# Fitting an antibody to a DUF3343 protein, swap by swap

The target was a DUF3343 domain-containing protein from Eubacteriales.

Target sequence: MKYIATFYTHFGAFSFHKRLERLGDKSVKLIAAPRKISVSCGTAVSFSQDFAAETMADEDTEAVYLVTDDGFTLIYHNE

Starting antibody Fv, with VH and VL each numbered sequentially: VH: QVQLQESGPGLVKPSETLSLTCTVSGFSNGIQRFHWVRQAPGKGLEWLGVINSDGVTGYNTPFTSRLTISVDTSKNQFSLKLSSVTAADTAVYYCARSDNSYFDHWGQGTLVTVSS VL: EIVLTQSPDFQSVTPKEKVTITCRASQSVGKALHWYQQKPDQSPKLLIKHASTLQSGIPSRFSGSGSGTDFTLTINSLEAEDAATYYCQQLIGKTATFGQGTKLEIK

Folding the sequences together gives this model.
């Protein structure tokens, strides 16, 4: 499965990317946020590891989407 | 609640390393973000850098060669080292915590004077 | 780097009058623009987050507006205790930046 995380800040995206690299996700990439997704920061992260908020999210993680054939399904949103 | 307190020497000689510690009460188990911000006398606020509680850092561009930020979660502390200081580094140094994209908690600040 | 430019740099104001401070960003920050008050010898204090959301414990005479690049902080009946320097701030780019500050004094 493929996911996209969005962030309030560029550092949030950078740090999430580093975190997932440490967790062994070889597909993790910094990307431009897809046009269909309303975002605070234009930098997002794509990844393949199943999302676990308790170990992956922080106060900078805005939202996480599952990538589908038709677009994006919201699976996590910070407050 | 979360409280931050800066500590360290108030006087540093030119060319030496400025070293400060921020002690955090209410340091939670989640990943939190902490920042250093400074203010030269009579001047505005200048962001220096950020550290996550998991050790990932980001530095303001002018400081990338001189600045190191580190965290010790066992002591609820994060720290700043700024090498090769000059009089231009004389400032009040603040530690702060961010939530979302704003700084919701600040330390009281500590004045560091760089002088012979 | 996102540059924040405040106006005015300095303003001397009469109590009970309305005060307006502006902040312009060099590129859009959406609503991620925040305001701080700093009194002499004190640390900054968060007033307004997300352009217009009043922080808990801040008097209702403070308000904020704007989005994108143009933002305004308003004090709707200045009190003597509001004499301070005010800063806008963003953190959505690679580096955090602050405006240069607006100093308010009481006439």
């Amino acid at each position: 499965m493929k996911y996209i995380a969005t962030f309030y800040t560029h550092f949030g995206a950078f740090s999430f990317h580093k975190r997932l690299e440490r967790l062994g996700d070889k597909s993790v990439k910094l990307i431009a946020a897809p046009r269909k997704i309303s975002v605070s920061c234009g930098t997002a992260v794509s990844f393949s590891q199943d999302f676990a908020a308790e170990t992956m999210a922080d106060e900078d993680t805005e939202a996480v989407y599952l990538v589908t054939d038709d677009g994006f399904t919201l699976i996590y949103h910070n407050e | 609640q979360v409280q931050l307190q800066e500590s360290g020497p108030g006087l540093v000689k030119p060319s030496e390393t400025l070293s400060l510690t921020c002690t955090v009460s209410g340091f939670s188990n989640g990943i939190q973000r902490f920042h250093w911000v400074r203010q030269a006398p009579g001047k505005g606020l200048e962001w220096l850098g950020v550290i996550n509680s998991d050790g990932v850092t980001g530095y303001n561009t002018p400081f990338t060669s001189r600045l190191t930020i580190s965290v010790d979660t066992s002591k609820n502390q994060f720290s700043l080292k700024l090498s090769s200081v000059t009089a231009a580094d004389t400032a009040v140094y603040y530690c702060a915590r961010s939530d979302n994209s704003y700084f919701d908690h600040w330390g009281q600040g500590t004045l560091v004077t760089v002088s012979s | 780097e996102i540059v924040l430019t405040q106006s005015p740099d300095f303003q001397s104001v009469t109590p009970k009058e309305k005060v307006t401070i502006t902040c312009r960003a060099s590129q859009s920050v959406g609503k991620a623009l925040h305001w701080y008050q700093q009194k002499p010898d004190q640390s900054p204090k968060l007033l307004i987050k997300h352009a217009s959301t009043l922080q808990s414990g801040i008097p209702s005479r403070f308000s904020g507006s704007g989005s994108g690049t143009d933002f305004t902080l308003t004090i709707n009946s200045l009190e003597a205790e509001d004499a301070a320097t005010y800063y806008c701030q963003q953190l959505i780019g690679k580096t955090a930046t602050f405006g240069q500050g607006t100093k308010l004094e009481i006439k």

All structures and binding outcomes here were computed predictions, and none came from a laboratory measurement.

## 1. VH Asp54

The first variant changed VH aspartate 54 to glutamate and was predicted to bind far better. The aspartate had made a salt bridge with target Arg19 and a backbone hydrogen bond to target Arg22. Glutamate formed salt bridges with both helical arginines and also rested against Arg19. Its extra carbon probably put the same charge within reach of both. Although VH Asn52 lost a hydrogen bond to target Ser15, this became the running best.

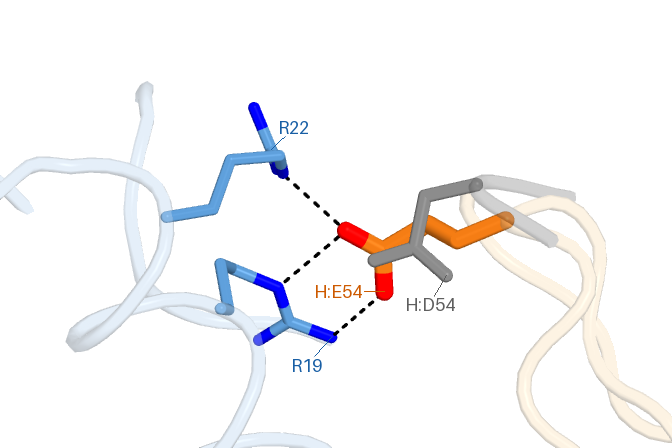
VH aspartate 54 to glutamate, with the old side chain in gray, the new one in orange, and target Arg19 and Arg22 in blue. Dashes in these pictures mark polar contacts in a single prediction; the text counts only contacts that most of the models share.

## 2. VH Asn52 and Thr57

Swapping VH asparagine 52 to tyrosine and VH threonine 57 to glutamate brought a large predicted loss. Like the asparagine, the tyrosine touched target Phe11, and it added contact with Gly12 and hydrogen bonds to Thr9 and Asp60. VH position 57 stayed peripheral. However, VH Arg33 and Val56 both came away from target Phe11, so the bulky ring may have gained its contacts at its neighbors' expense. Neither swap was kept.

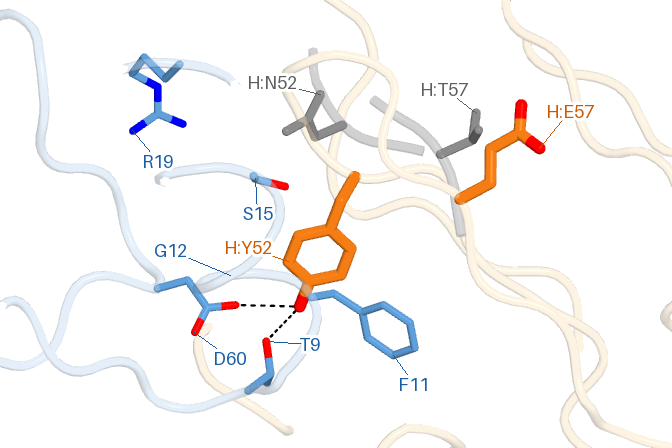
VH asparagine 52 to tyrosine and threonine 57 to glutamate, with target Thr9, Phe11, Gly12 and Asp60.

## 3. VH Arg33

With VH arginine 33 changed to asparagine, predicted binding was much weaker. The arginine had lain against target Phe11 and formed a salt bridge with Asp60. Asparagine still touched Phe11 but offered Asp60 only a hydrogen bond, and the antibody shifted on the target. The missing charge and shorter reach were likely causes, and the arginine stayed.

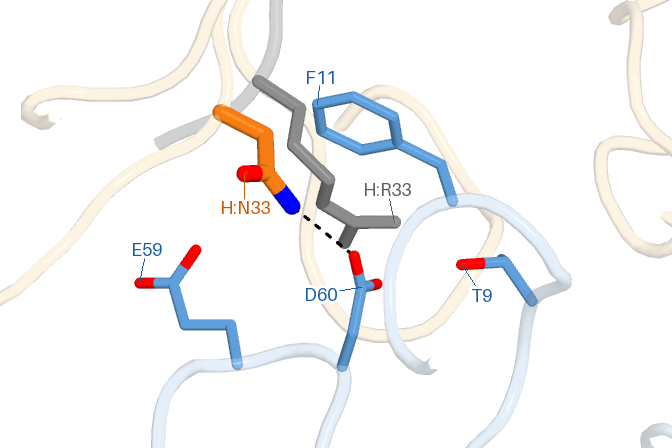
VH arginine 33 to asparagine, with target Thr9, Phe11, Glu59 and Asp60.

## 4. VH Val50

Changing VH valine 50 to methionine gave a variant predicted to bind far worse. Valine had sat against target Phe11, whereas the methionine variant could not be placed reliably on the target and was dropped. A longer side chain may have crowded the ring, though there were no dependable contacts to confirm this.

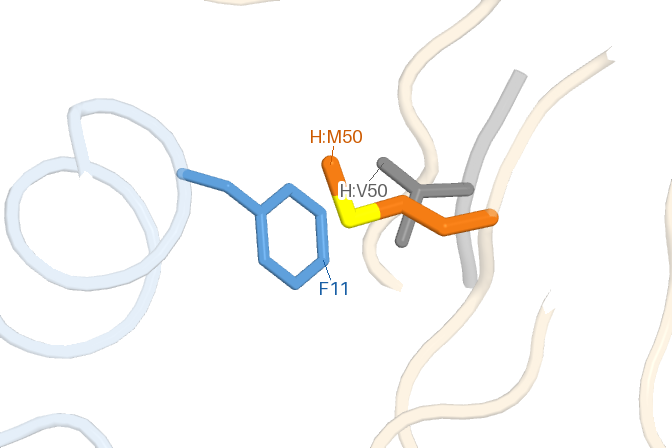
VH valine 50 to methionine, with target Phe11.

## 5. VH Gly58 and Asn100, VL Ile92

This variant combined VH glycine 58 to phenylalanine, VH asparagine 100 to valine and VL isoleucine 92 to histidine. Predicted binding was weaker. Where glycine had only grazed target Phe11, phenylalanine met His10, Phe11 and Phe14. Valine kept the contact with target Tyr8 and added Glu59 and Asp60.

However, the backbone hydrogen bond between VL position 92 and target His10 disappeared, and VL Leu91 left target Thr9. Those losses, or a greasy valine beside two acids, may have outweighed the new packing. All three swaps were set aside.

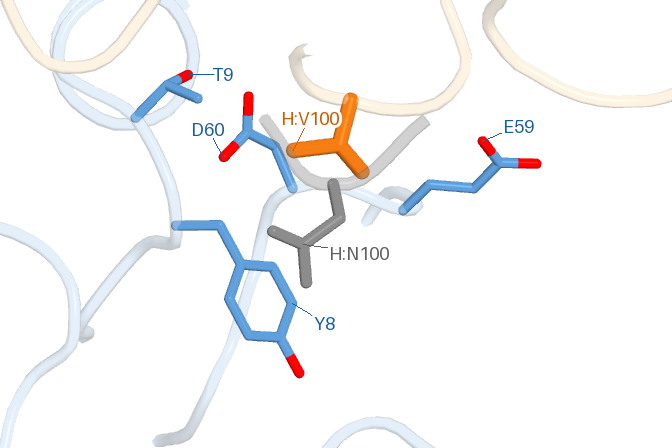
VH asparagine 100 to valine, with target Tyr8, Thr9, Glu59 and Asp60.

## 6. VH Ile31 and Arg33, VL Ile92

Together, VH isoleucine 31 to aspartate, VH arginine 33 to tyrosine and VL isoleucine 92 to threonine produced a large predicted loss. The original residues had engaged target Asp58, Phe11 and Asp60, and His10, respectively. The variant had no trustworthy binding position and was discarded. Removing a positive charge and adding a negative one near the target's acidic loop plausibly hurt, but no single swap could be blamed.

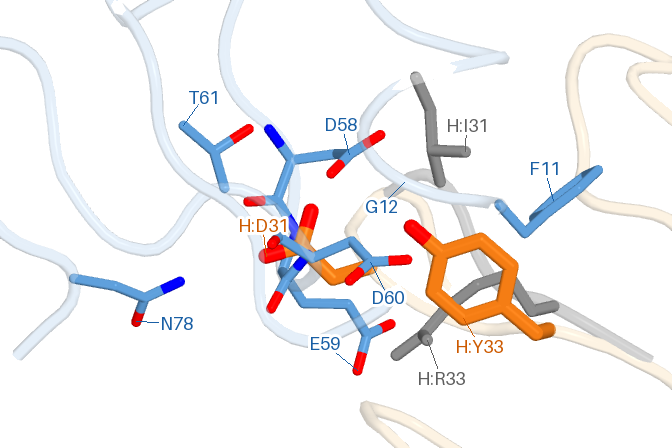
VH arginine 33 to tyrosine and isoleucine 31 to aspartate, overlaid on the earlier design's pose, with target Phe11, Asp58, Glu59 and Asp60.

## 7. VH Ile31 and Arg33

After VH isoleucine 31 to glutamate and VH arginine 33 to proline, the antibody was predicted to bind far worse. Its placement was too uncertain to read contacts from. An acid replaced a residue that had touched target Asp58, inviting repulsion, while proline could not supply the salt bridge to target Asp60 and may have distorted the loop. The running best was unchanged.

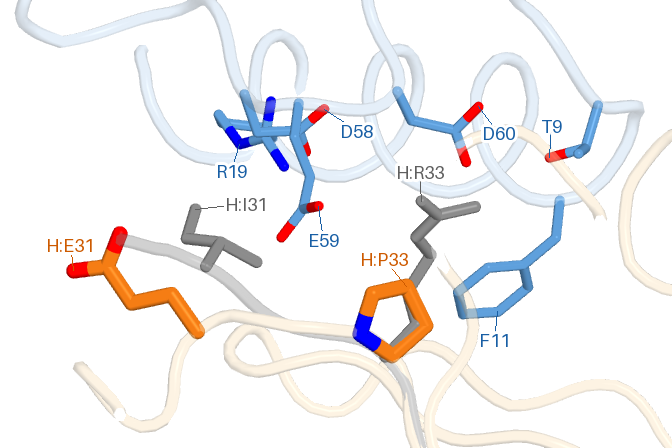
VH isoleucine 31 to glutamate and arginine 33 to proline, overlaid on the earlier design's pose, with target Phe11, Arg19, Asp58 and Asp60.

## 8. VH Arg33

A lone swap of VH arginine 33 to leucine made predicted binding much weaker. No reliable complex emerged, and the swap was dropped. Leucine could in principle have covered target Phe11 as arginine had, but could not pair with Asp60, suggesting that hydrophobic bulk alone was insufficient here.

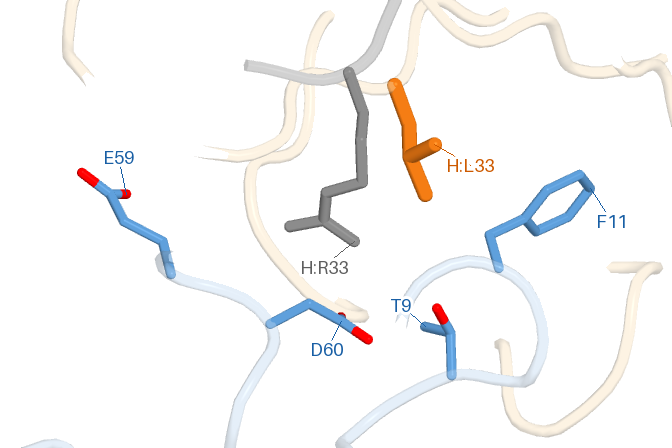
VH arginine 33 to leucine, with target Thr9, Phe11, Glu59 and Asp60.

## 9. VH Gly58

Swapping VH glycine 58 to methionine yielded a predicted gain. Glycine, lacking a side chain, had scarcely reached target Phe11. Methionine settled against both Phe11 and Phe14, probably covering exposed hydrophobic surface on the helix, and joined the running best. Phenylalanine had reached these rings in variant 5, so either its rigid bulk or its companion swaps may have caused that loss.

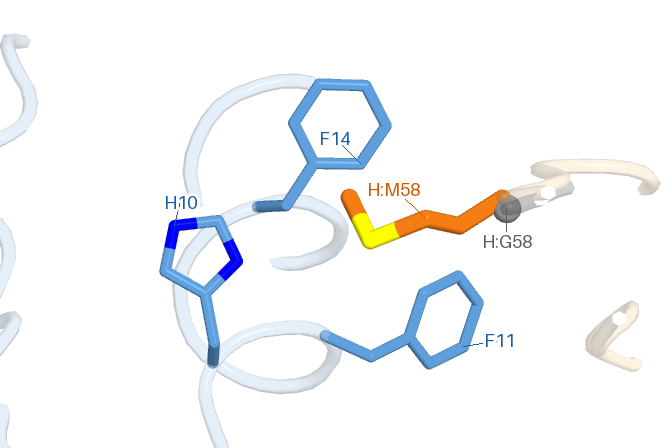
VH glycine 58 to methionine, with target His10, Phe11 and Phe14.

## 10. VH Asp99 and Asn100, VL Ile92

A variant carrying VH aspartate 99 to glutamate, VH asparagine 100 to glycine and VL isoleucine 92 to leucine was predicted to bind worse. Glutamate left a negative charge near target Glu59, and glycine gave up the packing against target Tyr8. Leucine preserved the backbone hydrogen bond to target His10 and added contact with Cys41. Uncovering Tyr8 was a plausible cost, though it was not tested alone. None of the swaps went forward.

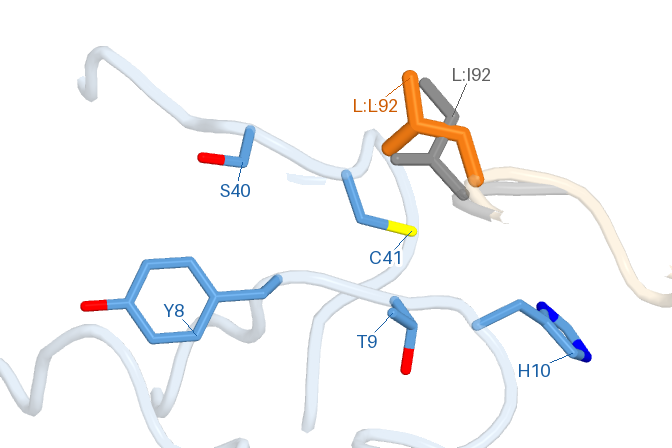
VL isoleucine 92 to leucine, with target His10, Ser40 and Cys41.

## 11. VH Asn100, VL Leu91

With VH asparagine 100 changed to lysine and VL leucine 91 to phenylalanine, predicted binding was stronger. Lysine lay against target Tyr8 as asparagine had, while phenylalanine kept leucine's contact with target Thr9 and also reached Phe11. The added aromatic packing, a positive charge near the acidic loop, or both could have helped. VH Ile31 lost touch with target Asp58, but both swaps entered the running best.

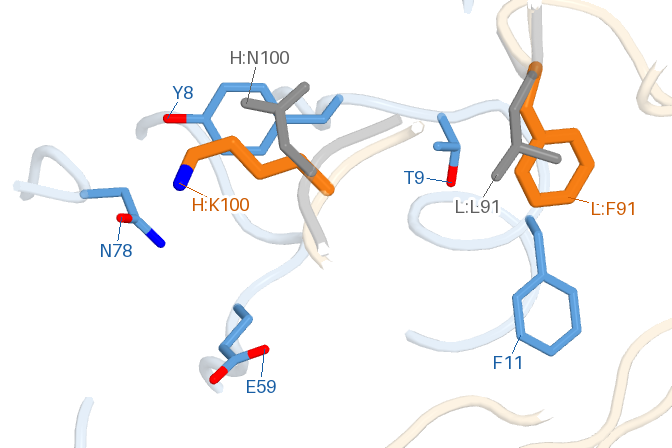
VL leucine 91 to phenylalanine and VH asparagine 100 to lysine, with target Tyr8, Thr9, Phe11 and Glu59.

## 12. VH Ile31 and Val50, VL Phe91

Combining VH isoleucine 31 to leucine, VH valine 50 to leucine and VL phenylalanine 91 to aspartate led to a large predicted loss. VH Leu31 retained target Arg19 and added Asp58, and VH Leu50 still touched target Phe11. The aspartate kept target Thr9 but lost Phe11, and a charge probably suited that hydrophobic spot poorly.

Two links present in the running best by then also vanished: a salt bridge from VH Arg33 to target Glu59, and the restored hydrogen bond from VH Asn52 to target Ser15. The variant was discarded.

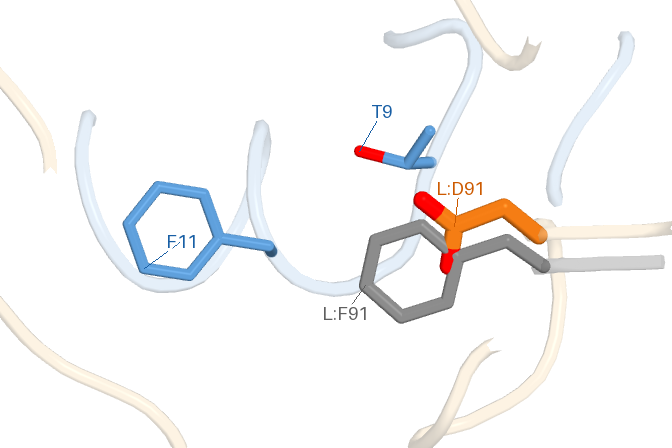
VL phenylalanine 91 to aspartate, with target Thr9 and Phe11.

## 13. VH Thr57, Ser98 and Lys100

Three VH swaps, threonine 57 to alanine, serine 98 to glycine and lysine 100 to glutamate, weakened predicted binding. Alanine remained marginal, and glycine lost serine's faint contact with target Glu59. Glutamate still touched target Tyr8, but the reversed charge may have clashed with the acidic loop. The same links to target Glu59 and Ser15 broke as in variant 12, and the running best stood.

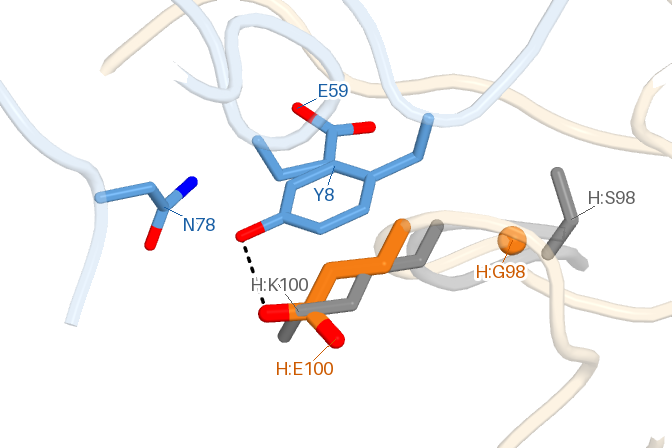
VH lysine 100 to glutamate and serine 98 to glycine, with target Tyr8, Glu59 and Asn78.

## 14. VH Asp99 and Ser101, VL Lys31

This variant changed VH aspartate 99 to lysine, VH serine 101 to glycine and VL lysine 31 to threonine. It was predicted to bind better. The aspartate had held a negative charge close to target Glu59, whereas lysine rested against that residue. VH position 101 only brushed the target before and after, and VL position 31 made no consistent contact in either form.

Nearby, VH Lys100 gained a backbone hydrogen bond to target Asp60, and VL Ile92 met target Cys41. Relief of repulsion was a likely contributor, but the swaps were not separated, and all three were carried forward.

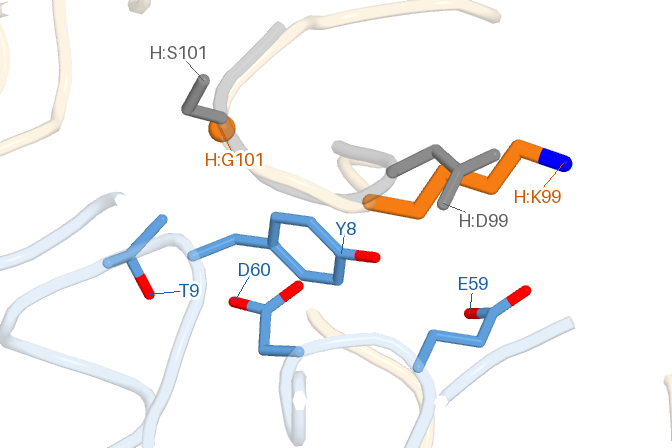
VH aspartate 99 to lysine and serine 101 to glycine, with target Tyr8, Thr9, Glu59 and Asp60.

## 15. VH Arg33 and Glu54

Swapping VH arginine 33 to glycine and VH glutamate 54 to serine left predicted binding far weaker. Glycine surrendered the contact with target Phe11 and the salt bridges to Glu59 and Asp60. Serine traded salt bridges with target Arg19 and Arg22 for a backbone hydrogen bond to Arg22. VH Arg97 also lost its salt bridge to target Glu59. Stripping charge pairs from both patches probably explained the loss, and neither swap was kept.

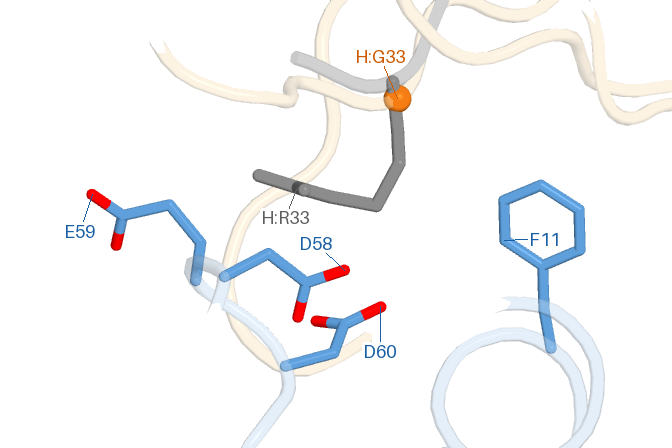
VH arginine 33 to glycine, with target Phe11, Asp58, Glu59 and Asp60.

## What the predictions favored

The overall best was variant 14, predicted to bind far better than the start. Its new residues were VH Glu54, Met58, Lys99, Lys100 and Gly101, and VL Thr31 and Phe91.

Final sequence: VH: QVQLQESGPGLVKPSETLSLTCTVSGFSNGIQRFHWVRQAPGKGLEWLGVINSEGVTMYNTPFTSRLTISVDTSKNQFSLKLSSVTAADTAVYYCARSKKGYFDHWGQGTLVTVSS VL: EIVLTQSPDFQSVTPKEKVTITCRASQSVGTALHWYQQKPDQSPKLLIKHASTLQSGIPSRFSGSGSGTDFTLTINSLEAEDAATYYCQQFIGKTATFGQGTKLEIK

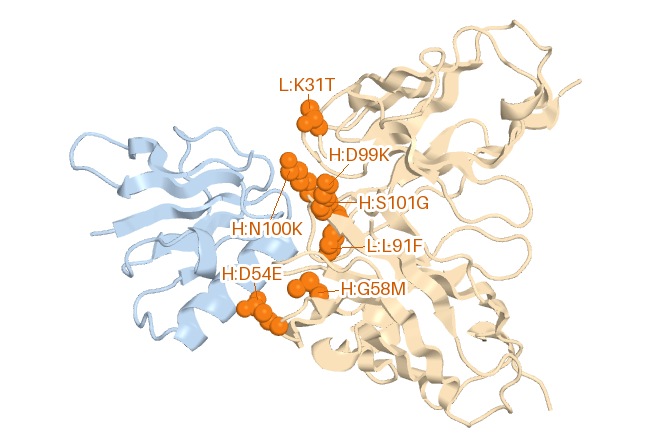
The whole final complex, with the target in pale blue, the antibody in pale orange and side chains that differ from the start as orange spheres.

The predictions favored a snug, largely hydrophobic surround for target Phe11, supplied by VH Arg33, Val50, Asn52, Val56 and Met58 and VL Phe91. VH Val56 and Met58 also covered target Phe14, while VH Lys100 lay against target Tyr8.

They also favored matching two charged patches. Target Arg19 and Arg22 suited an acid with glutamate's reach at VH position 54. Target Glu59 and Asp60 suited long, positive side chains: VH Arg33, Arg97, Lys99 and Lys100.

The clearest thing to avoid was replacing VH Arg33, since every variant that did so showed a large predicted loss. Methionine at VH position 50 was also strongly disfavored. More tentatively, because these swaps came in groups, the predictions argued against a bulky ring at VH position 52, losing the backbone hydrogen bond at VL position 92, and acids at VH positions 31, 99 and 100 or VL position 91.